An arginine at the end of a helix was the most distinctive residue of the site, offering a positive charge and a long stem to pack against. The target was an HTH araC/xylS-type domain-containing protein from Eubacteriales, and the binder was a nanobody. Nothing was measured in the laboratory: all structures and effects were computed predictions.

Target: MEYNEKVSCIIDFINENLAGDLSLDALSRQFYTSRYHLLREFKKHAGCTLHQFIQRKRLIAAKEMLRRGGSVSDACNACGFGDYSNFIRAFRLNFGAPPGRYARNMNT

Starting nanobody: EVQLVESGGGLVQAGGSLRLSCAASGFTFSTYIVYWYRQAPGKEREWVAAISPNDYGGYADSVKGRFTISRDNSKNTVYLQMNSLKPEDTAVYYCNVFRVLPNDSIDDYWGQGTQVTVSS

Here is the predicted structure of the unmutated complex.
């Protein structure tokens, strides 16, 4: 399998398993590649790091859960974030407001 | 094709219990957050509960301690156990999943709903 096809399969897997185990070890085993090679080829073909891609997708899912009435704690836990403080910081950086204030300000 | 089918609704006396089921075909629940919503006549659809792939369960304040969401991956089915039912729980209950698409938009899948009626 060519690496551009492998990266496309990894992206599909991430999108289908967003709240699950997406650790580098899990992906390396799933796709039969070294951790170094996976990170390098992912960045080359996706245009961002693997971590950046996963985090962004998880933040989008978390934002949607907040819009639907979930608590900040629910969004953090359900979307696969392991560190509450990191979730708050990442959410603010990506969307311009912390999740609690964003949920209250999800007008229109 | 992707389908969600709710079942288990019905008429129950206040204080009673019901268990709703949502069965999926055309995709696998085990990798998705699965939601339950409800809509009473003349009201907006409201979130009730959600379950994540790691079995984290979240609940609306109005149902905490009374409702329990669970999943059976071998049957590709999610359950909502509803105890201590009240007349205000009367609604059509819907299950839902959403996906984050490659373009970062949200893609929703909804069941047809199952009616729950709680008489006093």
């Amino acid at each position: 399998m060519e690496y551009n096809e492998k990266v496309s399969c990894i992206i599909d897997f991430i999108n289908e398993n967003l709240a699950g185990d997406l650790s580098l070890d899990a992906l390396s085993r799933q796709f039969y590649t070294s951790r170094y090679h996976l990170l390098r080829e992912f960045k080359k073909h996706a245009g961002c790091t693997l971590h950046q891609f996963i985090q962004r997708k998880r933040l989008i899912a978390a934002k949607e859960m907040l819009r639907r009435g979930g608590s900040v704690s629910d969004a953090c836990n359900a979307c696969g974030f392991g560190d509450y403080s990191n979730f708050i910081r990442a959410f603010r950086l990506n969307f311009g407001a912390p999740p609690g204030r964003y949920a209250r300000n999800m007008n229109t | 094709e992707v389908q969600l089918v709710e079942s288990g609704g019905g008429l129950v006396q206040a204080g009673g219990s019901l268990r709703l089921s949502c069965a999926a075909s055309g995709f696998t629940f085990s990798t998705y957050i699965v939601y339950w919503y409800r809509q009473a006549p003349g009201k907006e659809r409201e979130w009730v509960a959600a379950i994540s792939p790691n079995d984290y369960g979240g609940y609306a304040d109005s149902v905490k301690g009374r409702f329990t969401i669970s999943r059976d991956n071998s049957k590709n089915t999610v359950y909502l156990q509803m105890n201590s039912l009240k007349p205000e729980d009367t609604a059509v209950y819907y299950c839902n999943v959403f996906r984050v698409l490659p373009n970062d938009s949200i893609d929703d899948y909804w069941g047809q709903g199952t009616q729950v009626t709680v008489s006093s």

Numbering ran sequentially along each chain, without an antibody scheme, and all substitutions were in the binder. Initially, binder N96, F98 and D108 in CDR3 met that arginine, target R68, while CDR2 lay against target N77 and A78.

The main point about T31S and V34T in CDR1 with D108E in CDR3 was that they greatly strengthened the predicted interaction. Residue 31 shifted from target N17 to graze E16, residue 34 still had no steady contact, and the longer E108 kept the salt bridge to target R68. Binder I33 moved from target A78 to M65, and Y35 replaced Y37 against R68. No single substitution could be credited, and all three entered the running best.

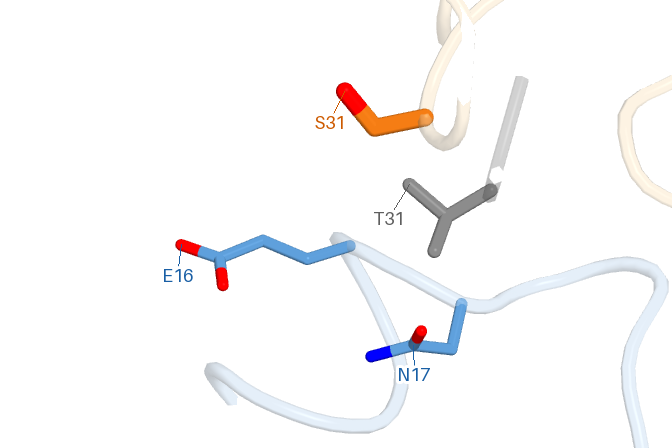
T31S near target E16 and N17, with the old side chain gray, the new one orange and target residues blue. Dashes in these pictures mark polar contacts in a single prediction; the discussion ignores those that don't recur across predictions.

The short version for Y56W in CDR2 with F98E and P102N in CDR3 was likely much worse binding. No reliable pose emerged. Binder F98 had packed against target A61, E64, M65 and R68, so glutamate may have put charge where a ring fitted. Tryptophan also lacked the hydroxyl of Y56, which had hydrogen-bonded to target D74.

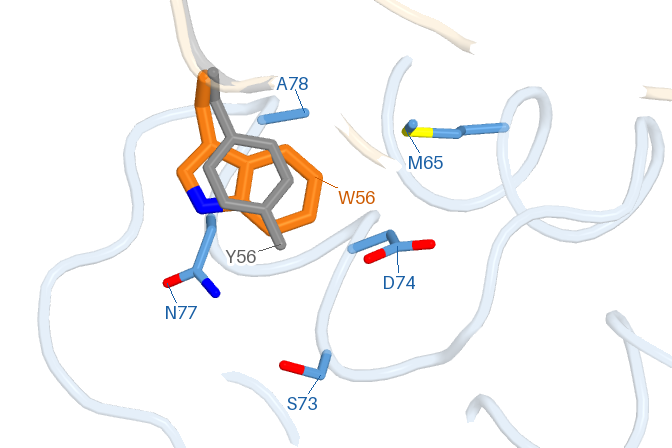
Y56W near target D74, N77 and A78.

With Y56R in CDR2 and L101K in CDR3, the binder was predicted to bind better. Its R56 still packed against target N77 and A78 but lost contact with D74, while K101 kept the backbone hydrogen bond to target K57. These contacts did not explain the gain. Both substitutions joined the running best.

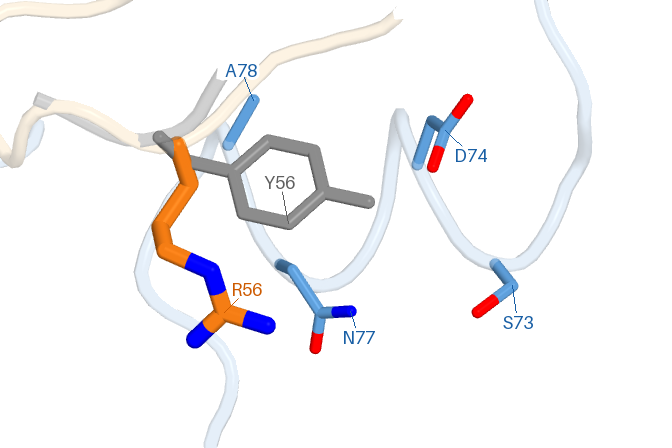
Y56R near target D74, N77 and A78.

As far as predicted binding went, R56L and G57M in CDR2 with F98V were strongly detrimental. The binder could not be placed with confidence. Valine was probably too small to span the four target residues under F98, and methionine may have crowded target D74 and A78, which glycine had only brushed.

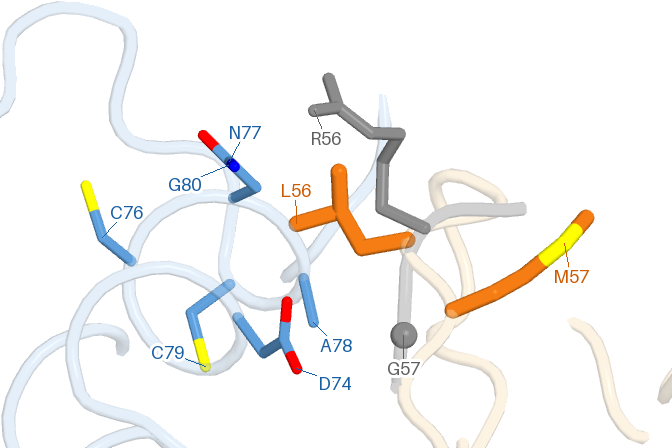
R56L and G57M, laid onto the earlier pose, near target D74, N77 and A78.

The notable thing about N54I, R56N and G57R, all in CDR2, was a sharply weaker predicted interaction. The pose became uncertain. Binder N54 had hydrogen-bonded to the backbone of target N77 and A78, which an isoleucine side chain could not do, although the other substitutions may have contributed.

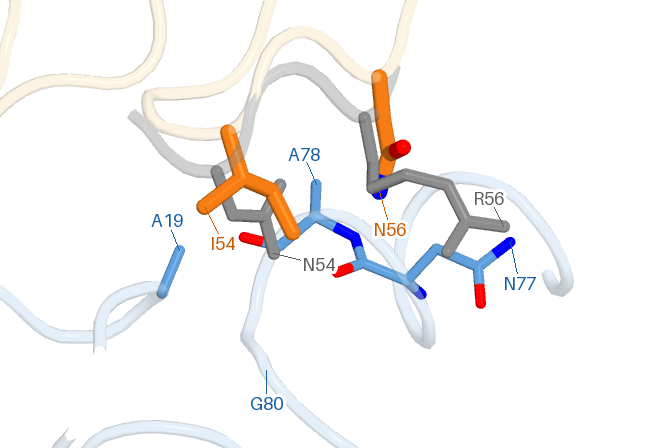
N54I and R56N near target A19, N77 and A78.

For S52E in CDR2 with F98I, the short version was far poorer predicted binding. No dependable pose remained. Binder S52 had hydrogen-bonded to the backbone of target A78, a close approach that probably suited a small hydroxyl better than a long acid. Isoleucine kept position 98 nonpolar but removed its flat ring.

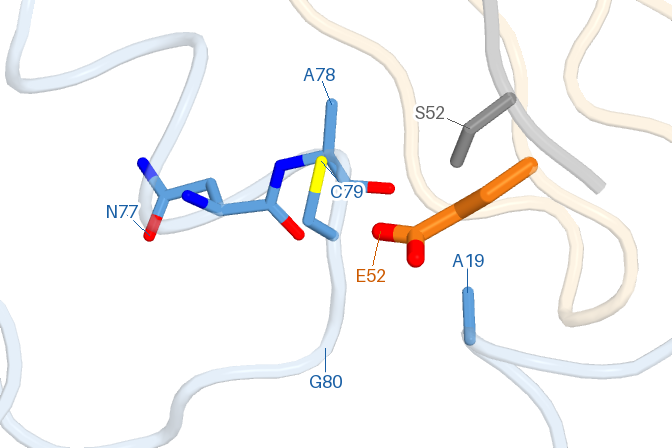
S52E near target A19, N77 and A78.

Given S31T and Y35W in CDR1 and Y59I in CDR2, the binder was expected to bind far worse. T31 lost the hydrogen bond that S31 made to the backbone of target E16 in the running best. W35 still packed against target M65 and R68, and residue 59 remained peripheral. Binder N54 lost its bond to target N77, and binder R56 left A78, suggesting that CDR2 had been disturbed.

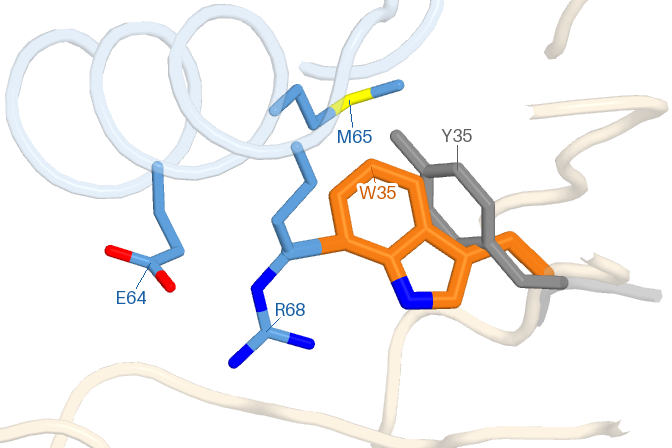
Y35W near target E64, M65 and R68.

In terms of predicted binding, Y59R with P102N was about neutral. Residue 59 still only skimmed target D74. Binder N102 preserved proline's backbone hydrogen bond to target K57 and added a bond to N15, without evident benefit. Neither substitution was retained.

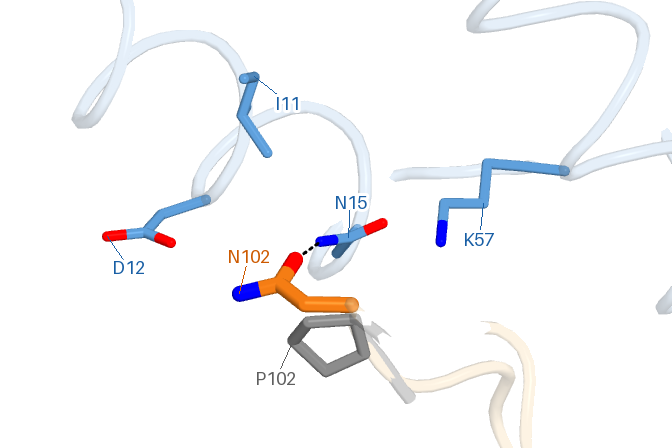
P102N near target N15 and K57.

The key finding for F98D with E108I was that they severely weakened the modelled interaction. No trustworthy pose was obtained. The pair removed both the ring packed against target R68 and the acid that had formed a salt bridge with it, and aspartate was presumably ill suited to lie near target E64.

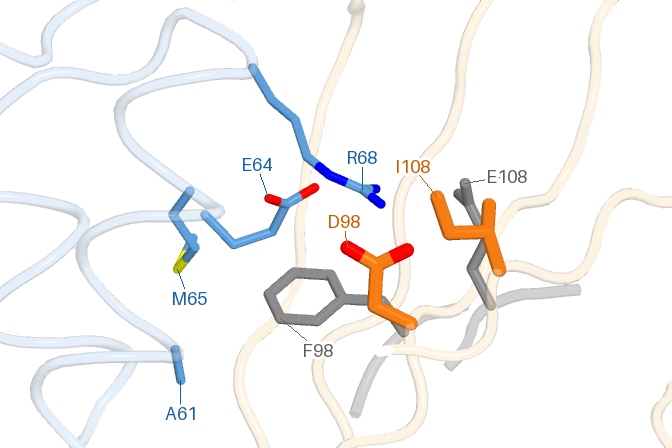
F98D and E108I, laid onto the earlier pose, near target A61, E64, M65 and R68.

In brief, S30D in CDR1 with V100L in CDR3 meant much worse predicted binding. L100 packed against target I60 and A61 as valine had, but binder F98 lost M65 and binder S31 lost its bond to E16. The larger leucine may have displaced the binder, or D30 may have been repelled by the nearby target E16.

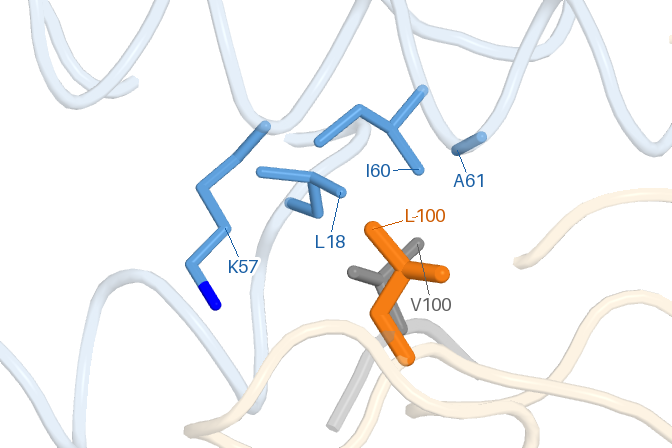
V100L near target I60 and A61.

When S31T, R56Y and E108D restored three starting residues, the binder was predicted to bind far worse. Y56 regained its hydrogen bond to target D74, but T31 lost the bond to E16. The shorter D108 still paired with target R68 yet lay close to E64, a possible source of repulsion. Binder I33 also left target M65, and S52 lost its bond to A78.

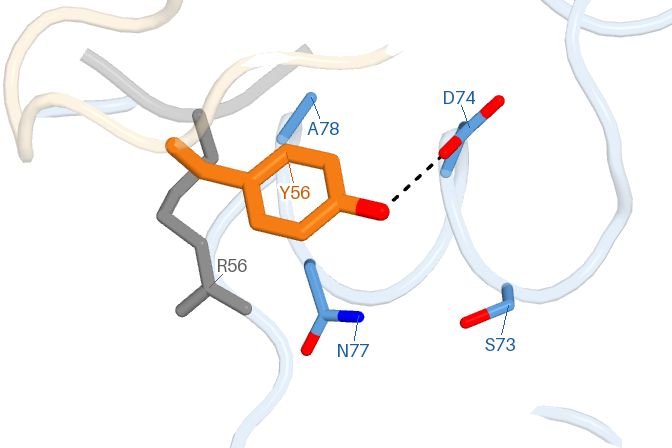
R56Y near target D74, N77 and A78.

As for modelled binding, S52I with N54I was highly detrimental. The isoleucines still packed against target A78 and A19, respectively, but the hydrogen bonds to the backbone of N77 and A78 were gone, as was the one from binder S31 to target E16. Nonpolar packing apparently could not replace them.

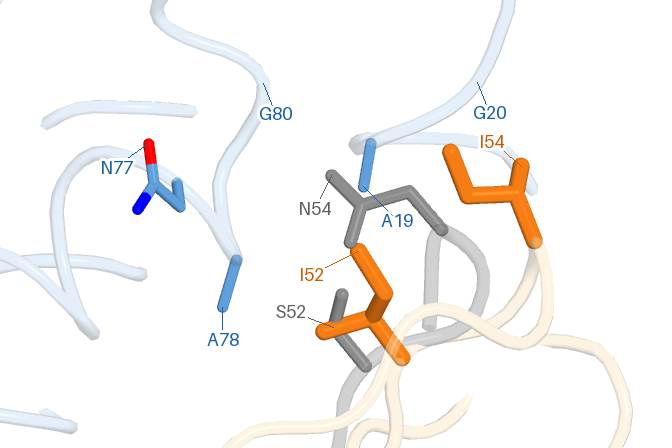
N54I and S52I near target A19, N77 and A78.

The thing to note about S31T and G57A with D107E in CDR3 was that they weakened the predicted interaction. T31 again packed against target E16 without serine's hydrogen bond, perhaps hindered by its extra methyl group. Binder A57 only grazed target D74, residue 107 still made no steady contact, and binder Y35 lost target M65.

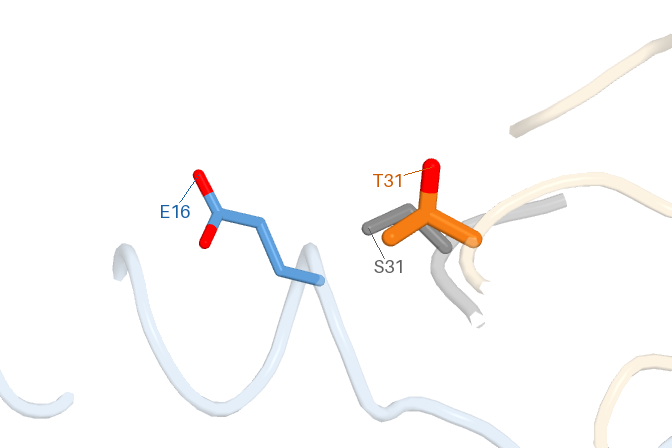
S31T near target E16.

The short version for A50S in CDR2 with D104K in CDR3 was likely far worse binding. The pose could not be resolved confidently. Binder D104 had formed salt bridges with target R56 and K57, so lysine plausibly turned attraction into repulsion. Binder A50 had made only marginal contact with target M65.

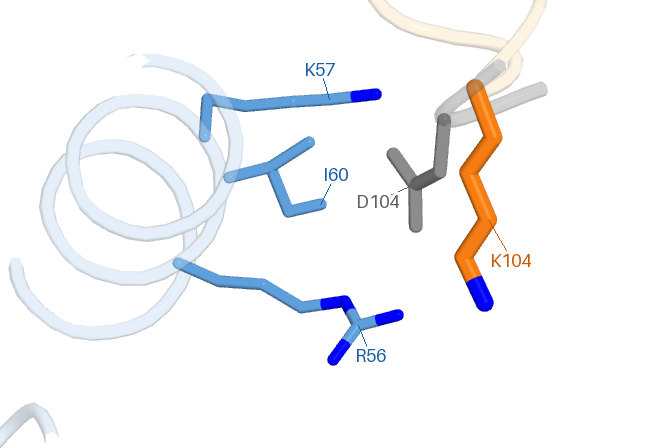
D104K, laid onto the earlier pose, near target R56, K57 and I60.

With N54T and V100L, the binder was expected to bind much worse. No convincing pose was found. Threonine may have been too short to reproduce the bonds from N54 to the backbone of target N77 and A78, and leucine may have been too large against target I60 and A61.

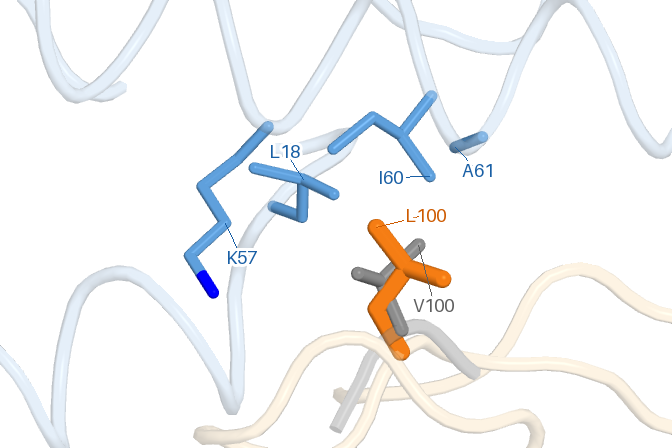
V100L near target I60 and A61.

As far as computed binding went, Y35F and S52L with R99K in CDR3 were strongly detrimental. F35 still packed against target M65 and R68, and residue 99 made no steady contact. L52 reached target A19 but lost serine's bond to the A78 backbone, and binder N54 lost its bond to N77. A new hydrogen bond from framework Y37 to the backbone of target R68 evidently did not compensate.

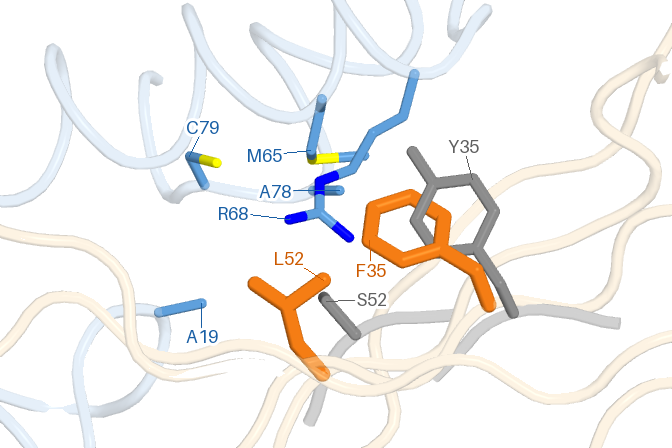
S52L and Y35F near target A19, M65, R68 and A78.

The best design overall was the third variant, carrying T31S, V34T, Y56R, L101K and D108E. It had a confidently modelled interface and was predicted to bind far better than the starting nanobody.

Final nanobody: EVQLVESGGGLVQAGGSLRLSCAASGFTFSSYITYWYRQAPGKEREWVAAISPNDRGGYADSVKGRFTISRDNSKNTVYLQMNSLKPEDTAVYYCNVFRVKPNDSIDEYWGQGTQVTVSS

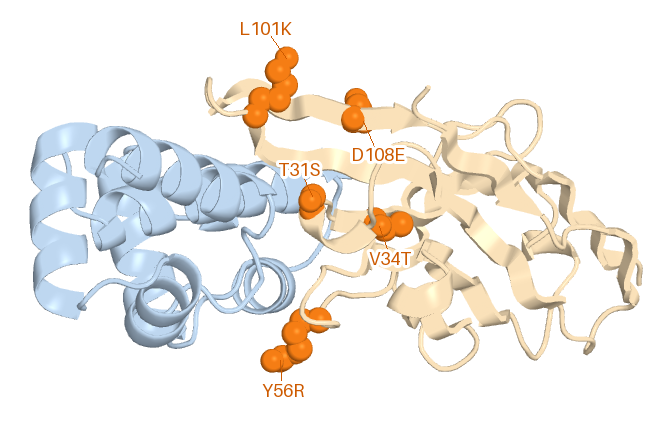
The final complex, with the target pale blue, the binder pale orange and side chains differing from the start as orange spheres.

Because substitutions were always combined, preferences at single positions remained inferences. The predictions favored phenylalanine at binder position 98, spanning target A61, E64, M65 and R68, with Y35 alongside and a compact valine at 100 against target I60 and A61. They favored acids facing the target's basic residues: aspartate at 104 for target R56 and K57, and glutamate at 108 for R68. Small polar side chains suited the exposed target backbone, namely serine at 31 for E16, serine at 52 for A78 and asparagine at 54 for N77 and A78. Arginine at binder 56 and lysine at 101 were favored as a pair, while 59 and 102 appeared tolerant. The predictions argued against losing the ring at 98, reversing the charge at 104, enlarging residues 31, 52, 57 or 100, and trading hydrogen bonds to the target backbone for nonpolar bulk.